# Substitutions in a minibinder against an outer membrane efflux protein

Target, an outer membrane efflux protein from Rhodopirellula (possibly a single domain): MVLLAMTFAFTANSDEPTEEKSALSFNTSDIGKELLDTLADSYELRFQEYRSGRSGPARLLEINRELYEQQRESVAADQRLIVAEQFLARAKEINAIAEIHLKHGTGTRMDLLDTRASQLRATIELENVAAL

Starting binder, 90 residues: MIREYRFGPITYIVIIDQFDLGGNEYFVRIRVRVEDEEGNLLNQFFFSFPSDRPLSDDELEDLARDALDYVRNRLGGFIDDFFRDLRRRR

Computed backbone of the complex, before any changes:
């Protein structure tokens, strides 16, 4: 069960800001907010094309990276761990679908390797962010 | 499925899709959008897992609540009005 891995990491509230308060401190311009919304919508449209088998994963992998980079620049430093976690979560869903496509003969081994590499890179990025 | 939950100035929109990918394989995908009062995207969470059967409506509802609770805790519980209730001035 994937949601069991969503264990709540609730810290004692004696001396830390809340995660929701940090999310409310979203520090970016109106154009930056529009870019984030645009990239998020583009990711979803491209995801639907990909999961249905109408396209390969290449452009979706690029959009995932672009969305991550824009989010990372848009949030306060204490939120960058969450943003890196979401980058990995999206890379995982892209790779999971590549595995299903290959099993059903509707995808290629190249696509599987590309999505796996992307997932591994996102894992390394998350580890680097967590070490800061 | 789409469910909307409001907690003060923050809106959480939980979107759950079940994709039939053939061969009795399903892909359950949850997105939780976190928006401000103006509808700007503040954050978004993604969760997904395979399933060998479609989930029932009750299972989807439970999943939406679990996803909401996780995201709220990950972002901090401050907005769920703990401090407001302590004051009892509303």
């Amino acid at each position: 069960m994937v949601l069991l891995a969503m264990t709540f990491a609730f810290t004692a509230n004696s001396d830390e800001p809340t995660e929701e308060k940090s999310a409310l401190s979203f520090n970016t311009s109106d154009i930056g907010k529009e870019l984030l919304d645009t990239l998020a919508d583009s990711y979803e449209l491209r995801f639907q094309e990909y999961r249905s088998g109408r396209s390969g994963p290449a452009r979706l992998l690029e959009i995932n990276r672009e969305l991550y980079e824009q989010q990372r620049e848009s949030v306060a430093a204490d939120q960058r761990l969450i943003v890196a976690e979401q980058f990995l979560a999206r890379a995982k869903e892209i790779n999971a679908i590549a595995e299903i496509h290959l099993k059903h003969g509707t995808g290629t081994r190249m696509d599987l390797l590309d999505t796996r590499a992307s997932q591994l890179r996102a894992t390394i990025e998350l580890e680097n962010v967590a070490a800061l | 499925m789409i469910r909307e939950y409001r907690f003060g100035p923050i809106t959480y929109i939980v979107i759950i899709d079940q994709f039939d990918l053939g061969g009795n394989e399903y892909f359950v995908r949850i997105r939780v959008r976190v928006e401000d009062e103006e509808g700007n995207l503040l954050n978004q969470f993604f969760f997904s897992f395979p399933s060998d059967r479609p989930l029932s409506d009750d299972e989807l509802e439970d999943l939406a609540r679990d996803a909401l609770d996780y995201v709220r805790n990950r972002l901090g519980g401050f907005i769920d009005d703990f401090f407001r209730d302590l004051r009892r001035r509303r």

The site is mostly helical, mixing hydrophobic target residues such as F47, I82 and I100 with charged ones such as E44, E85 and E93. The binder meets it with strands 2 to 4 and a helix. All structures and binding effects here come from computation, not experiment.

Each design is compared with the reference, the best so far, initially the starting binder.

## Design 1

Better, worse or tie: which prediction fits N to D at position 73, R to Y at 74 and L to A at 75?

Result: Much worse. In the binder's helix, Y74 still touches target I82 but loses arginine's salt bridge to target E85, a possible cause. A75 gives up a faint contact, and position 73 has no steady partner either way.

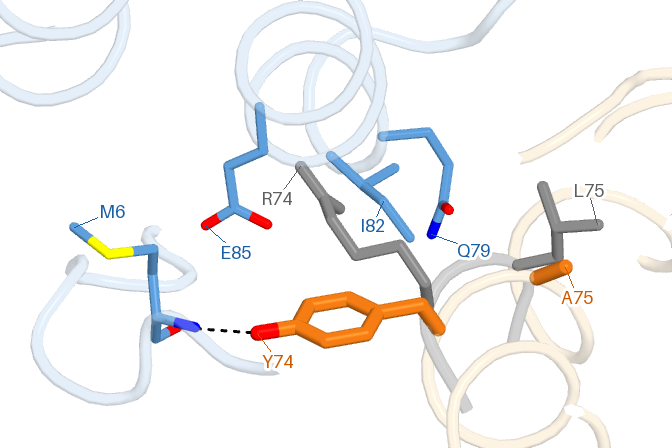
Substitutions at 74 and 75 near target I82 and E85, with the old binder overlaid on the new pose (old side chains gray, new orange, target blue). Only one of the repeated predictions is pictured each time, with dashes for its possible hydrogen bonds; the text follows the consensus of the predictions, so the two can differ.

## Design 2

If you tried E to K at position 25, R to W at 31 and F to I at 78, what would you anticipate?

Result: A steep predicted decline, with no reliable pose. The reference's strand 3 pairs E25 with target K103 and R31 with target E44, while helix residue F78 touches target K21. Lysine at 25 may repel target K103, though no substitution is isolated.

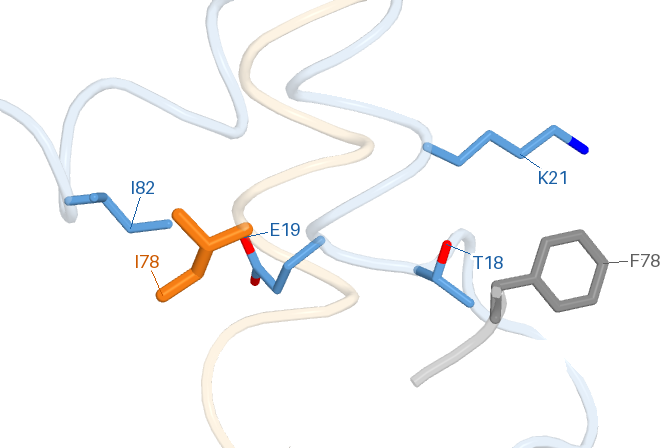
F to I at 78, overlaid on the earlier pose near target K21 and I82.

## Design 3

How might F to Y at positions 49 and 78 affect recognition?

Result: Predicted recognition suffers badly. Strand 4's position 49 moves from target V2 to A5, and Y78 adds target D78 and Q79. As the pose shifts, polar bonds come and go, and binder F27 leaves target A96. These mixed changes offer no clear explanation.

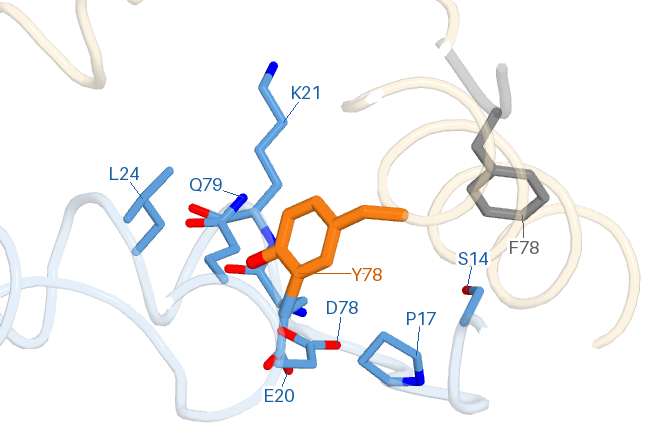
F to Y at 78 near target K21, D78 and Q79, with the old binder overlaid on the new pose.

## Design 4

With I to V at position 30 and R to Y at 74, should binding be tighter or looser?

Result: Far looser, by prediction. Position 30, on strand 3, makes no steady contact. Y74 hydrogen-bonds to target E85, which may be a poor replacement for a salt bridge. As in design 1, binder L41 also loses its backbone bond to target D37.

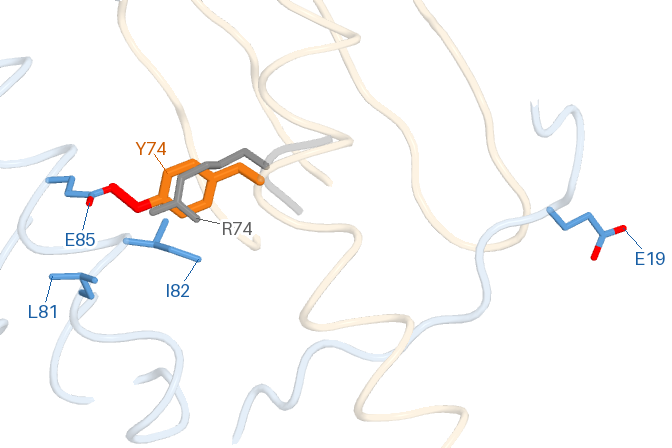
R to Y at 74 beside target I82 and E85.

## Design 5

Do R to V at position 31 and N to Q at 43 affect binding?

Result: They seem to: predicted binding improves. V31 gives up the salt bridge to target E44, while the longer Q43 on strand 4 adds light contacts with target V75 and V83. Valine favors strands, which may help, but the contacts leave the gain unexplained. Both substitutions carry forward in the new reference.

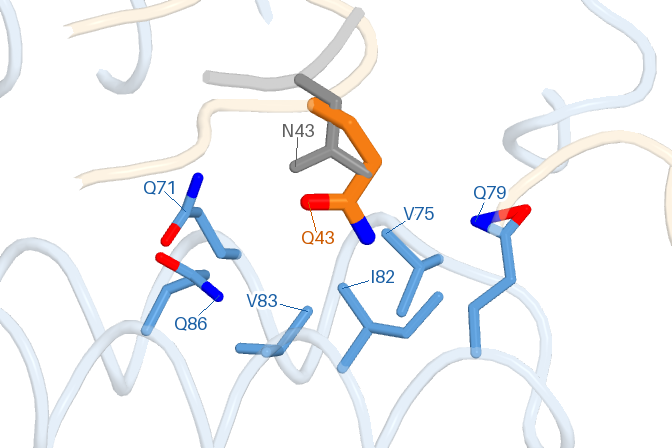
N to Q at 43 among target Q71, V75, Q79, I82 and V83.

## Design 6

Are F to D at position 27, F to I at 45 and F to Y at 47 predicted to strengthen or weaken binding?

Result: To weaken it greatly, leaving no dependable pose. In the reference, strand 3's F27 lies against target E93, A96 and I97. On strand 4, F45 meets target I82 and Q86, and F47 has no steady partner. Aspartate at 27 plausibly clashes with that hydrophobic patch and its neighboring acid.

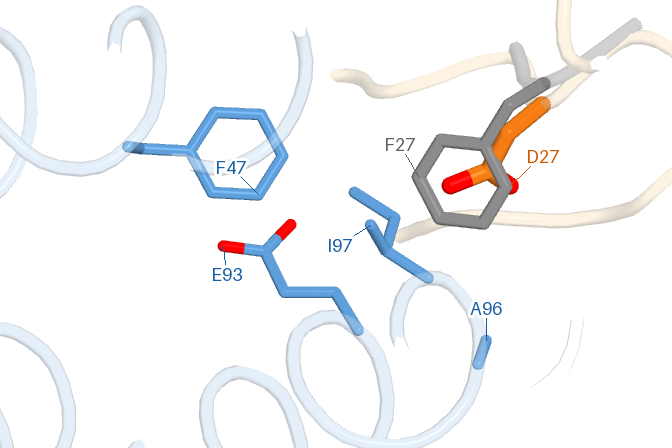
F to D at 27, overlaid on the earlier pose near target E93, A96 and I97.

## Design 7

How would you tag N to W at position 40 with L to V at 75: better, worse or tie?

Result: A predicted tie. The large loop residue W40 rests on target K33, E34 and D37, where asparagine made only light contact, but V75 loses target L24. Gain and loss may cancel.

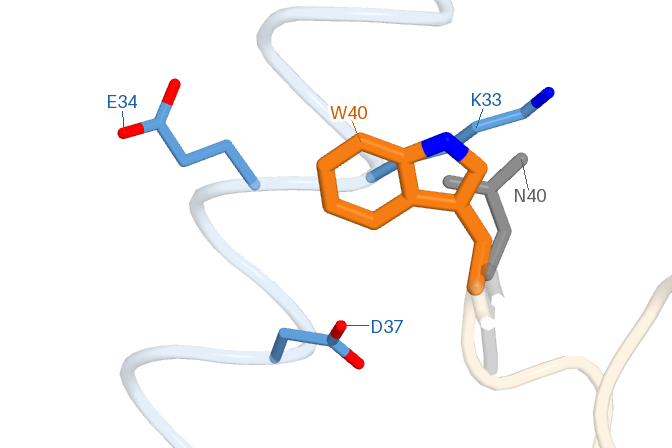
N to W at 40 near target K33, E34 and D37, with the old binder overlaid on the new pose.

## Design 8

What would you expect from F to Y at position 19 and F to W at 82?

Result: Essentially no predicted change. On strand 2, Y19 keeps target F47, Q48 and R51 and adds a hydrogen bond to Q48, perhaps worth little in competition with water. Helix position 82 trades target A23 for L24.

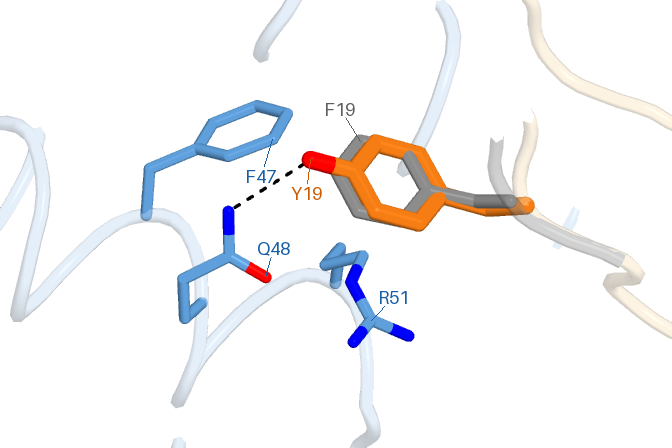
F to Y at 19 beside target F47, Q48 and R51.

## Design 9

What do D to G at position 17 and F to E at 27 do to recognition?

Result: Predicted recognition suffers severely, and the pose is uncertain. Strand 2's D17 only grazes target Q48 in the reference, although glycine could loosen the strand. Position 27 again swaps a ring for an acid near target E93, the likelier problem.

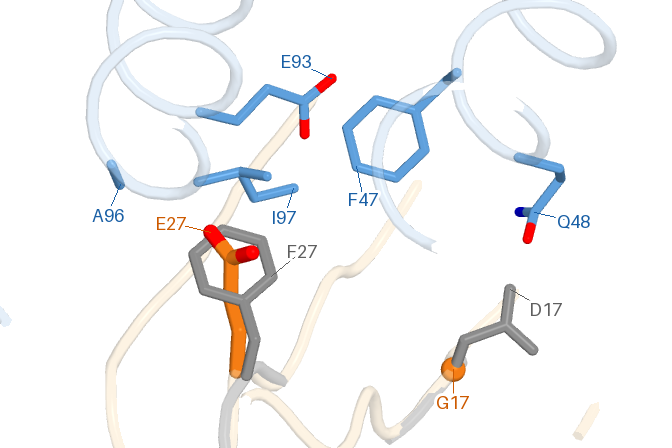
Substitutions at 17 and 27, overlaid on the earlier pose near target Q48, E93 and I97.

## Design 10

Would Y to W at position 12, L to I at 41 and Q to Y at 44 bind more tightly or more loosely?

Result: Much more loosely, in the model. Strand 2's position 12 has no steady contact. Loop residue I41 touches target D37 but loses the backbone bond, and strand 4's Y44 settles on target A40 and bonds to Q71 through its backbone. The shift costs binder E25 its hydrogen bond to target H104, which may contribute.

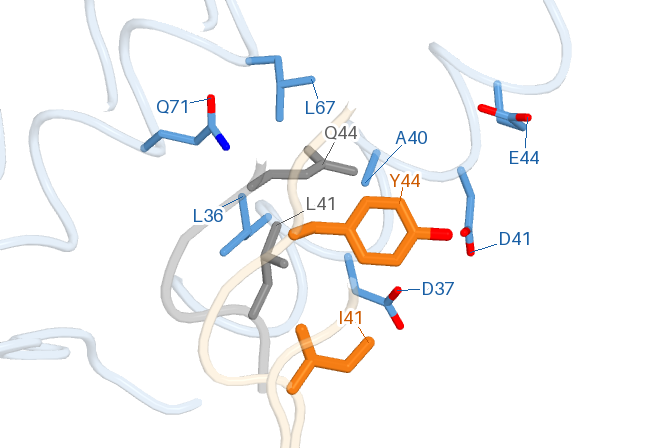
Substitutions at 41 and 44 near target D37, A40 and Q71.

## Design 11

Tell me whether F to L at position 78 and F to N at 83 affect binding.

Result: They don't appear to, by prediction. In the helix, L78 keeps target D78 and I82 while losing Q79, which binder Q43 now hydrogen-bonds. N83 drops only a marginal contact with target E19. Neither ring seems essential.

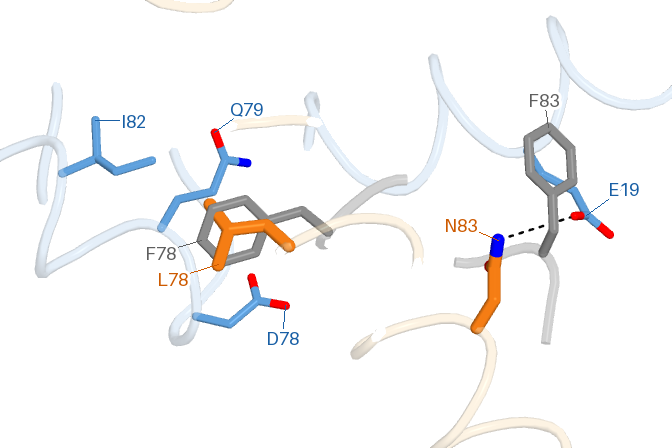
Substitutions at 78 and 83 near target E19, D78 and I82, with the old binder overlaid on the new pose.

## Design 12

Are F to L at positions 27 and 45 and F to Y at 46 predicted to strengthen or weaken binding?

Result: To weaken it sharply. L27 keeps target I97 but loses E93 and A96, suggesting that leucine covers too little of the patch. L45 retains its partners, and strand 4's Y46 adds a hydrogen bond to target E44.

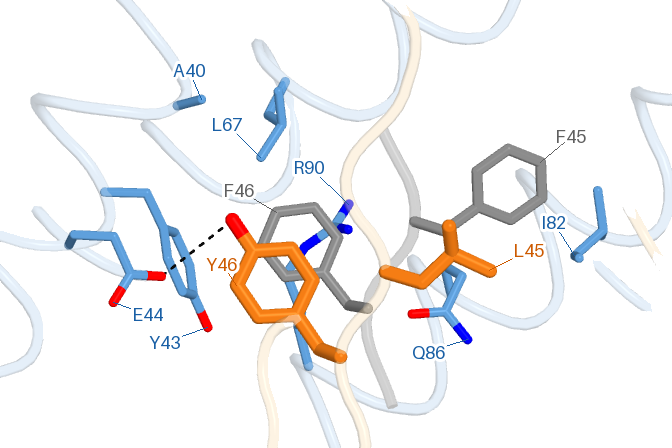
Substitutions at 45 and 46 near target Y43, E44, I82 and R90.

## Design 13

Better, worse or tie for I to H at position 10, I to V at 30 and Q to L at 43?

Result: A predicted tie. Strand 2's H10 rests on target L24, and hydrophobic L43 exchanges light contacts for packing against target L24 and I82. V30 still has no steady partner, and its tolerance here points toward position 74 as design 4's problem.

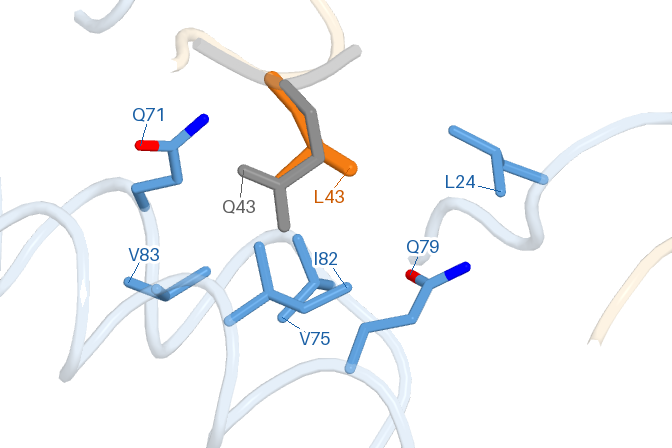
Q to L at 43 near target L24 and I82.

## Design 14

If you tried L to F at position 21, F to Y at 46 and D to E at 85, what would you anticipate?

Result: A predicted improvement. Strand 2's F21 keeps target I100 and reaches R51, though its backbone bond to target H104 goes. Y46 keeps target Y43 and R90 while hydrogen-bonding to E44. Helix position 85 has no steady contact. Broader aromatic coverage and the added bond may both help, although Y46 does not rescue design 12. All three substitutions enter the new reference.

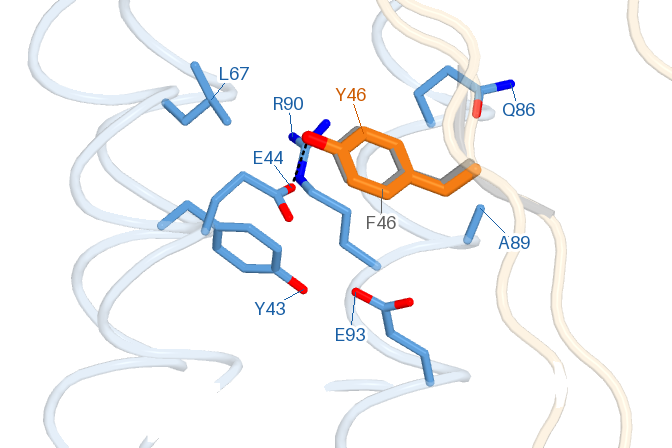
F to Y at 46 among target Y43, E44, Q86 and R90.

## Design 15

How might F to W at position 27, R to V at 29 and L to Y at 42 change recognition?

Result: Predicted recognition falls steeply, with no trustworthy pose. Tryptophan may crowd the patch F27 fills, which now includes target I100. Valine cannot make strand 3's salt bridges from R29 to target E44 and E93. The replaced L42, on strand 4, only brushes target L24 and F26.

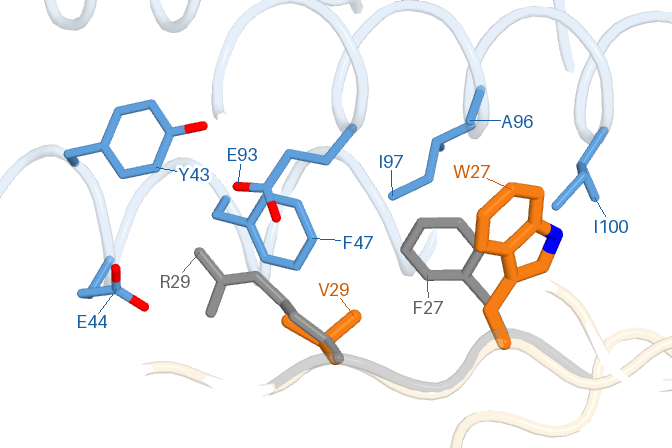
Substitutions at 27 and 29, overlaid on the earlier pose near target E44, E93 and I97.

## Design 16

With L to V at position 41, Q to Y at 44 and F to Y at 78, should binding be tighter or looser?

Result: Neither; it is predicted to be about the same. V41 leaves target L36, Y44 rests on target A40, and Y78 retains only target Q79. New contacts from binder N40 and Q43 may compensate. Tyrosine at 44 or 78 is therefore not always costly.

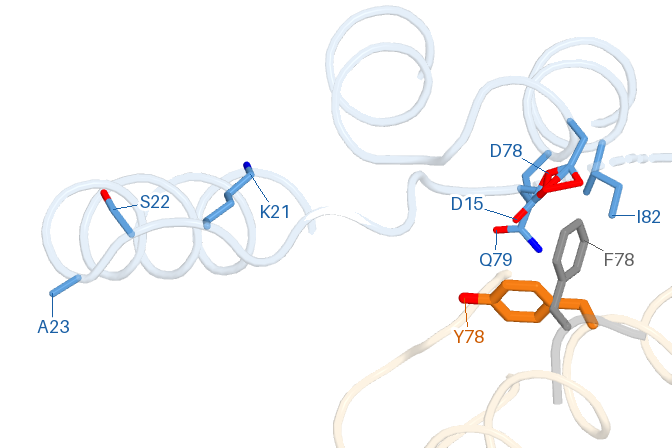
F to Y at 78 near target S22, D78, Q79 and I82.

## What this target favors

Design 14 is the best overall, with a confidently modelled interface and better predicted binding than the start. It carries V31 and Q43 from design 5, plus F21, Y46 and E85.

Final sequence: MIREYRFGPITYIVIIDQFDFGGNEYFVRIVVRVEDEEGNLLQQFYFSFPSDRPLSDDELEDLARDALDYVRNRLGGFIDDFFRELRRRR

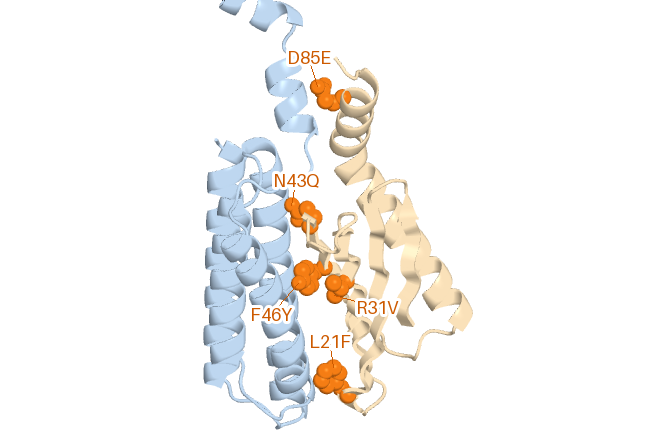
The final complex, with the target pale blue, the binder pale orange and substituted side chains as orange spheres.

The predictions favor aromatic side chains across the binder's strands: F or Y at 19 against target F47, F21 against R51 and I100, F45 against I82, and Y46 against Y43 and R90. Phenylalanine at 27, covering target A96, I97 and I100, looks especially important. Every design that replaces it fares far worse, though always with other substitutions present.

They also favor complementary charges: binder E25 with target K103, R29 with E44 and E93, and R74 with E85. The salt bridge from position 31 appears dispensable, and positions 43 and 78 accept some variety.

Avoid acids or a change of size at 27, lysine at 25, and uncharged replacements at 29 or 74. Added contacts alone do not ensure better predicted binding.